# Nanobody variants against an Actinomyces DUF6966 domain-containing protein

The target is a DUF6966 domain-containing protein from Actinomyces.

Target sequence: MKYQMTRSLAGVVKDIADLLRDSGIEGESNRFDRLHVWAGSAETASERREVAITVLGLFRGMGSFNDLVIMKDGAVDQAASTRLDALRRQLFESAKQDI

Starting nanobody, numbered sequentially along the chain: EVQLVESGGGLVQAGGSLRLSCAASGFTFSSSYLGWYRQAPGKQRVVVASIFPGGGTYYPDSVKGRFTISRDNAKNTVYLQMNSLKPEDTAVYYCAKENLLNPADNHWGQGTQVTVSS

Computed backbone of the complex, before any changes:
Amino acid sequence: MKYQMTRSLAGVVKDIADLLRDSGIEGESNRFDRLHVWAGSAETASERREVAITVLGLFRGMGSFNDLVIMKDGAVDQAASTRLDALRRQLFESAKQDI
Amino acid sequence: EVQLVESGGGLVQAGGSLRLSCAASGFTFSSSYLGWYRQAPGKQRVVVASIFPGGGTYYPDSVKGRFTISRDNAKNTVYLQMNSLKPEDTAVYYCAKENLLNPADNHWGQGTQVTVSS
């Protein structure tokens, strides 16, 4: 059995924002930039839980994040989309740790 | 019902300052995610400042260092201090109660015009 270190919610959100920005998906990147600032400002367990519950809402079909596929030059950007899938999993695990 | 009423807009010369206010009612202000947006003619509405319940703030690079958002939970009021104004800051400014899960569910005020003359 391998140890799995759960990343901080704020750190995963930042990586998602950066990936989306680097991929030209400005609207979603701006949303994750704001989520990153919010997560970083959460100092109490109650505040962190509120951020985490909000983030978990992204996996319930709210907005387009859950279905997002990164495209480049009219085709799927496989490397970026694979990275996004990994970050989605990390995001879910990090949010669950804070509830 | 959520109500947001902006005030403080007007005409100002480039390099000048203006302070916008937004009186809020109909929701729990202190636990809400609030922001200021602007919309220039022919352009989409874009965020220029956000403030979170814990006090953290966000600014896009175009206004960072010039604009400051703040909130007064006792008065249910959010402010935008705008310094070093430029003609490109000319827009209608909107106060918003933000929904980060679904921005289409944001609540908006009526807007206040800011005009920066050169």

All structures here are computed, and each mutation's effect is inferred from those predictions rather than measured.

## CDR1 and CDR2 around the target's W38

The first candidate changes Y to V at position 33, and the predicted interaction with the target benefits greatly. Both side chains at this CDR1 position rest against the target's W38, so the contacts alone do not explain the gain. A compact valine may fit beside the large indole ring more easily. This candidate becomes the baseline, the design on which further mutations are made.

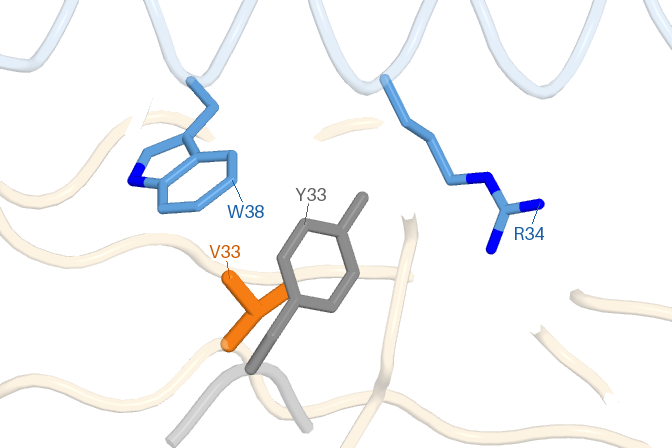
Y to V at position 33 near R34 and W38, with the old side chain gray, the new one orange and target residues blue. Throughout, dashed lines are the polar contacts of just the one model drawn; the description keeps to bonds found in a majority of the models.

Next come S to Q at position 50, P to H at position 53 and T to I at position 57. In a word, the prediction is worse, and by a wide margin. In the baseline, the binder's P53 makes a backbone hydrogen bond with target S41, while S50 and T57 only graze target R34 and V37, respectively. The variant cannot be placed reliably on the target, so no single mutation can be blamed.

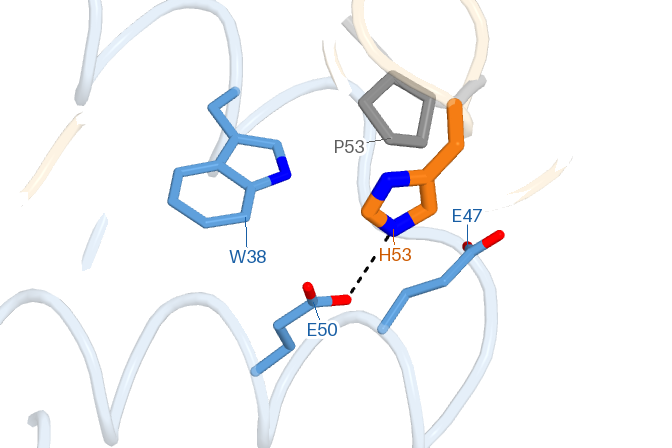
P to H at position 53, with target W38, E47 and E50.

## CDR3 and the CDR2 aromatics along the target's helices

With L to A at position 101, predicted binding improves sharply. This CDR3 residue keeps its backbone hydrogen bond to target R31, and its side chain goes from lying against target G57 and L58 to lying against T54 and G57. A methyl group plausibly lets the loop settle closer to the helix. A101 joins V33 in the baseline.

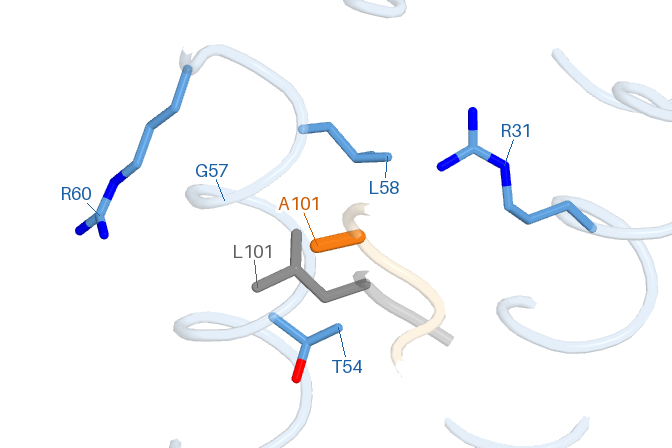
L to A at position 101, with target R31, T54, G57 and L58.

The candidate with F to Y at position 52 underperforms the baseline in modelled binding. The binder's F52 sits against target R34, V37 and W38. Tyrosine keeps the last two contacts but trades the packing against R34 for a hydrogen bond to its backbone. That bond may not repay the cost of burying a hydroxyl.

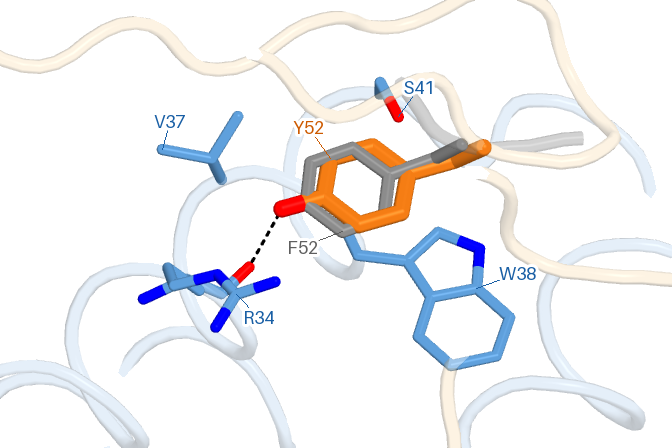
F to Y at position 52, with target R34, V37, W38 and S41.

Combining F to L at position 52, L to S at position 100 and A to M at position 101 greatly reduces predicted affinity. All three original residues are well engaged, with the binder's L100 bonding through its backbone to target R31 and leaning on R34 and L35. No trustworthy complex emerges for the variant, so lost hydrophobic contact is only a possible explanation.

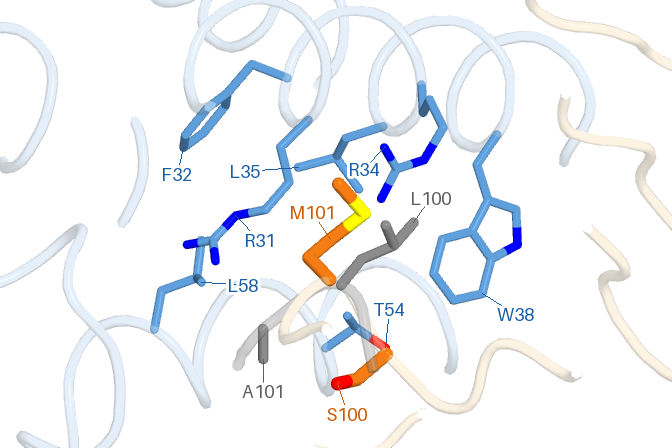
A to M at position 101 and L to S at position 100, with target R31, R34, L35 and T54.

For G to Y at position 56, Y to A at position 58 and P to A at position 103, the computed outcome is a large loss. The binder's Y56 now meets target S41, and A101 reaches target L58. However, position 58 gives up its hydrogen bond to target N30 and most of its contact with R34, while position 103 lets go of target R31. The losses apparently outweigh the gains.

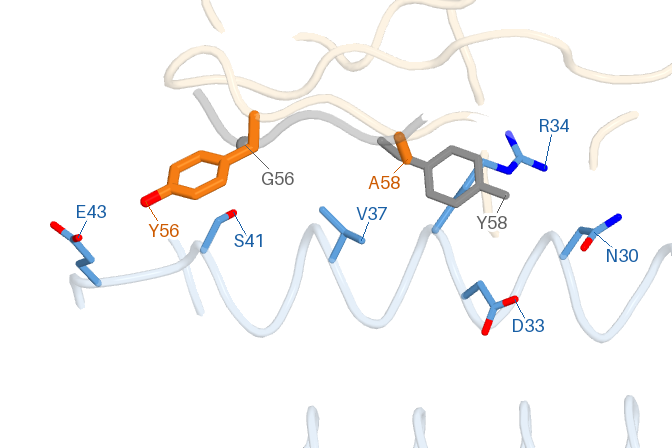
Y to A at position 58 and G to Y at position 56, with target N30, R34, V37 and S41.

With L to I at position 100, A to W at position 101 and N to H at position 102, the modelled interaction suffers badly. Both backbone hydrogen bonds to target R31 disappear. The binder's I100 shifts to target W38, W101 lies against target R31, F32 and L58, and H102 finds no stable partner. Farther away, binder V47 leaves target R34 and Y58 loses its bond to target N30, suggesting that the whole nanobody is displaced.

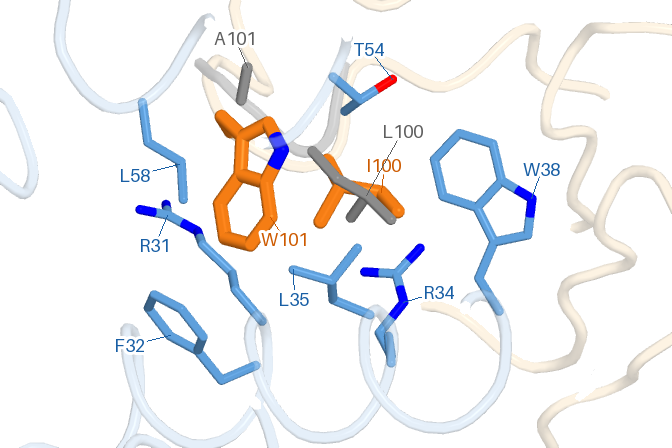
A to W at position 101 and L to I at position 100, with target R31, F32, W38 and L58.

For N to S at position 102, the one-word prediction is neutral. Either residue only brushes target R31, so swapping one small polar side chain for another probably changes little. The baseline keeps N102.

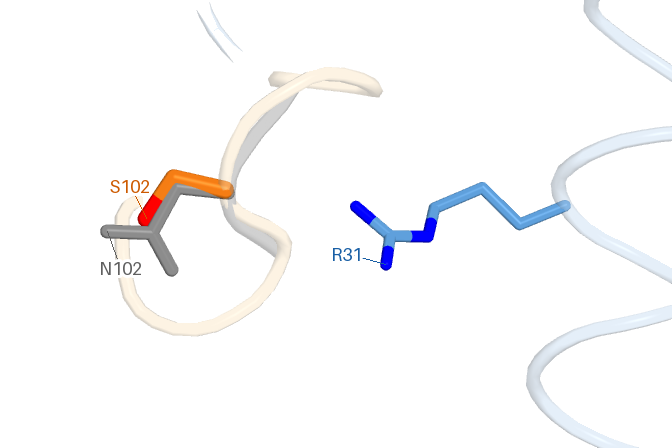
N to S at position 102, with target R31.

With F to L at position 52, A to N at position 101 and P to Q at position 103, expected binding weakens. The binder's N101 retains alanine's contacts, adds a hydrogen bond to the backbone of target T54 and reaches L58. Binder S50 also engages target R34 more fully. Against that, L52 loses target R34 and Q103 loses target R31. The extra polar contact does not appear to rescue the combination.

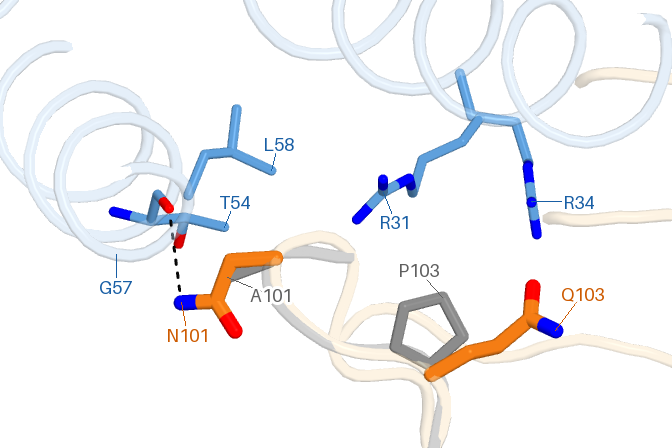
A to N at position 101 and P to Q at position 103, with target R31, R34, T54 and L58.

## Around the target's R31 and R34

The candidate with Y to R at position 58 falls short of the baseline in predicted binding. Arginine forms a salt bridge with target D33 and lies along D33, R34 and V37, but the tyrosine's hydrogen bond to target N30 is gone. A surface salt bridge often earns little, and a positive charge near target R34 may offset it.

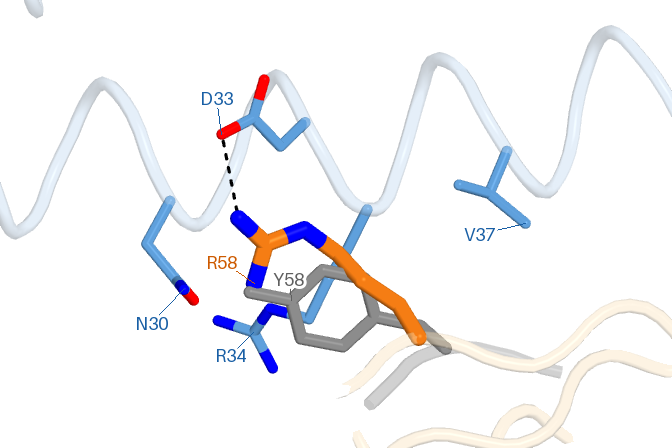
Y to R at position 58, with target N30, D33, R34 and V37.

Together, G to A at position 56, A to L at position 101 and P to L at position 103 cut computed affinity steeply. The contacts show no obvious defect: binder A56 stays peripheral, L103 still meets target R31, L101 adds target L58, and L100 adds target W38. The return of leucine at position 101 is the likeliest cause, since the opposite mutation alone brings a large predicted gain.

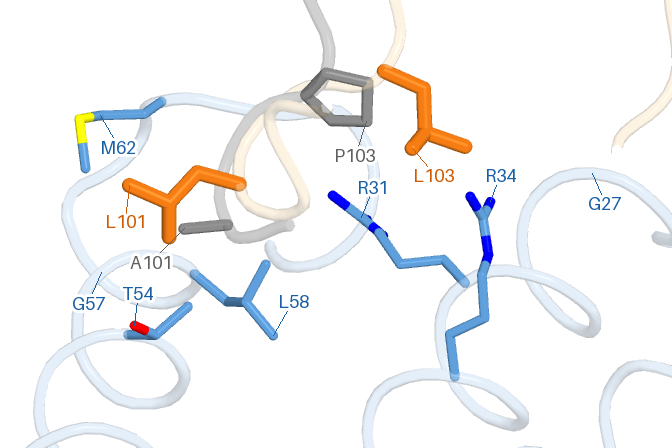
A to L at position 101 and P to L at position 103, with target R31, T54, G57 and L58.

The predicted result of S to Y at position 50 is a heavy loss of engagement. Serine only skims target R34, whereas tyrosine presses against it and forms a hydrogen bond. Meanwhile the binder's framework residues Y37 and V47 lose their hold on that arginine, and Y58 loses its bond to target N30. The large ring seems to make its own contacts by displacing others.

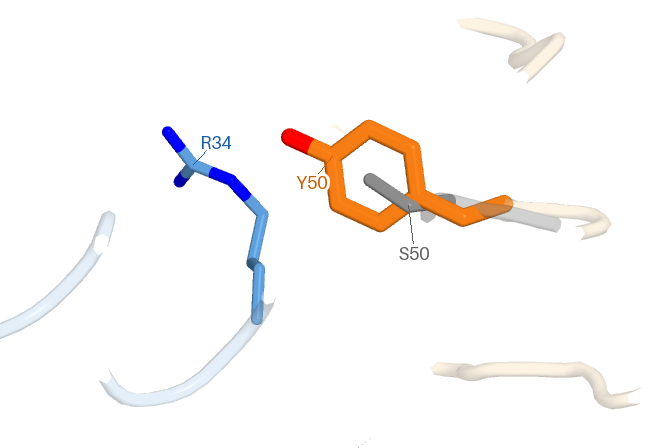
S to Y at position 50, with target R34.

## CDR2 and CDR3 beside the target's L35, V37 and W38

After P to T at position 53, the computed interaction is essentially unaffected. In the current baseline, the proline rests on target W38. Threonine hydrogen bonds to target W38 and E50, while binder L100 gains contact with W38 and V47 loses target R34. The new bonds may merely replace bonds to water. P53 stays.

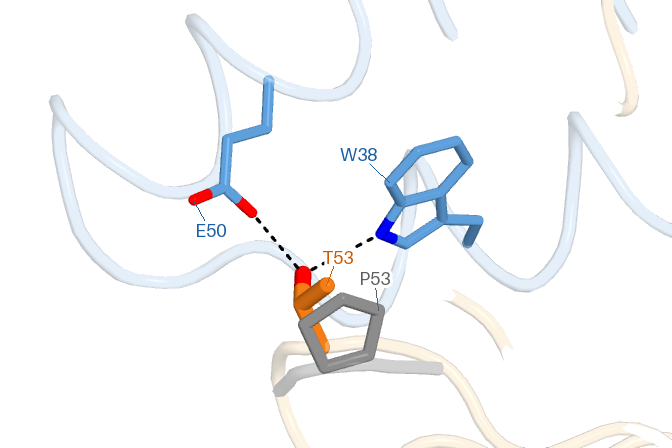
P to T at position 53, with target W38 and E50.

Summed up briefly, L to E at position 100 is predicted to be much worse. Glutamate makes a salt bridge with target R34 and touches L35 and W38, but the backbone bond to target R31 is lost. Binder Y37 and V47 also release R34, and Y58 no longer bonds to target N30. The arginine already pairs with the binder's E98, and a second acid may disturb that arrangement while placing charge on a nonpolar patch.

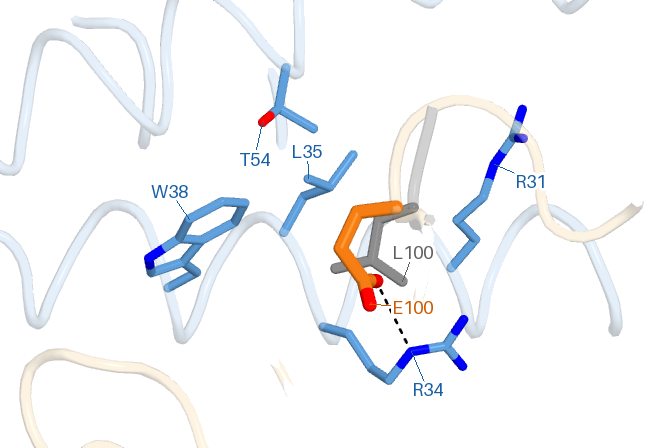
L to E at position 100, with target R31, R34, L35 and W38.

The candidate with T to F at position 57 parallels the baseline in modelled binding. Both residues make only glancing contact with target V37, which suggests that the added ring lies mostly outside the interface. The mutation is not carried forward.

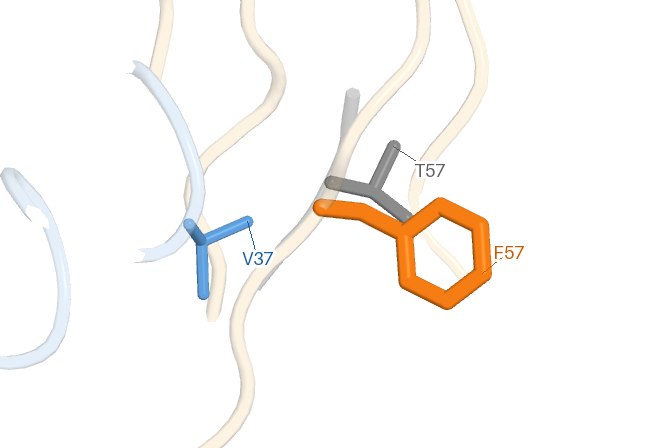
T to F at position 57, with target V37.

The mutation L to V at position 100 strongly reduces expected affinity. Valine still sits against target R34 and L35, yet the backbone bond to target R31 disappears. Binder A101 slides from target G57 toward L58, V47 leaves target R34, and Y58 loses its bond to target N30. Isoleucine, glutamate and valine all lack the R31 bond, so leucine's shape, beyond its hydrophobicity, probably positions the loop.

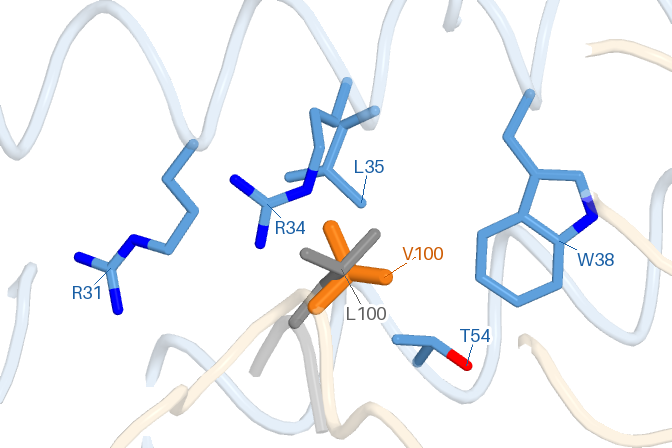
L to V at position 100, with target R31, R34, L35 and W38.

## The CDR2 turn and the flanks of CDR3

For G to N at position 54, G to A at position 56 and N to D at position 99, the predicted outcome is an improvement. The binder's G54 scarcely reaches target E47, whereas N54 rests against it and hydrogen bonds to both the backbone and side chain of target S41. Position 56 remains marginal, and position 99 has no lasting target contact before or after. N54 offers the most visible explanation, but no candidate isolates it. All three mutations enter the baseline.

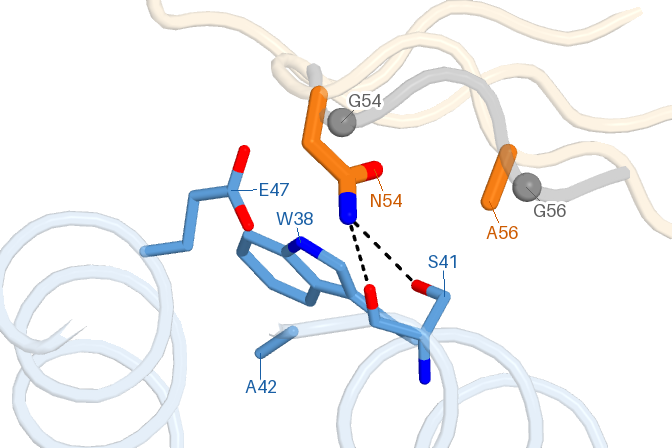
G to N at position 54 and G to A at position 56, with target W38, S41, A42 and E47.

With P to V at position 53, E to Y at position 98 and P to D at position 103, the modelled interaction suffers severely. The binder's V53 preserves contact with target W38. Y98 touches and hydrogen bonds to target R34 but cannot supply the glutamate's salt bridge, and D103 leaves target R31 and sits near the similarly charged target E28. Both charge changes could contribute, though their shares are unknown. The baseline stands.

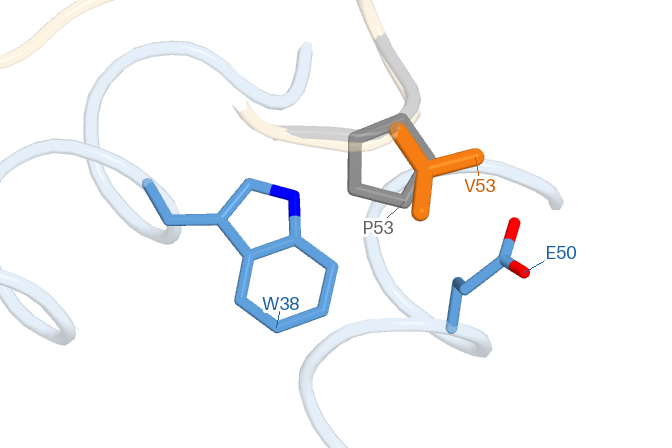
P to V at position 53, with target W38 and E50.

## The whole interface

The best design carries Y to V at position 33, G to N at position 54, G to A at position 56, N to D at position 99 and L to A at position 101. Its interface is modelled with confidence, and its predicted binding is far better than that of the starting nanobody.

Final sequence: EVQLVESGGGLVQAGGSLRLSCAASGFTFSSSVLGWYRQAPGKQRVVVASIFPNGATYYPDSVKGRFTISRDNAKNTVYLQMNSLKPEDTAVYYCAKEDLANPADNHWGQGTQVTVSS

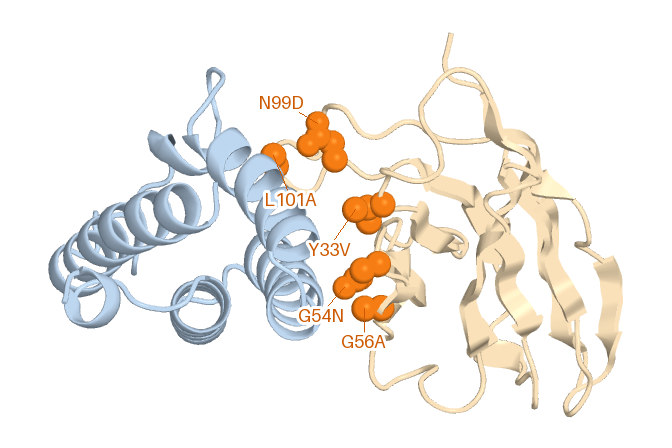
The final complex, with the target pale blue, the binder pale orange and side chains that differ from the start as orange spheres.

The predictions favor a binder that surrounds the target's R34. In the best design, the binder's E98 supplies a salt bridge, Y37 and a small S50 supply hydrogen bonds, and V47, F52 and Y58 enclose the arginine. Phenylalanine is preferred at position 52, where it also covers target V37 and W38, and tyrosine at position 58, where it bonds to target N30.

In CDR3, they favor leucine at position 100 against target L35 and alanine at position 101 against target T54 and G57, both with backbone bonds to target R31. Proline at position 103 also meets R31, although its replacements appear only in combinations. Beside target W38, a compact valine is preferred at position 33, and an asparagine at position 54 that reaches target S41 is a plausible asset. Binder positions 53, 57 and 102 each tolerate the one mutation made there alone.

The predictions disfavor bulky side chains at positions 33, 50 and 101, replacement of the binder's L100, and possibly an acid near target E28. Above all, they argue against adding a contact at the expense of the backbone bonds to target R31 or the network around target R34.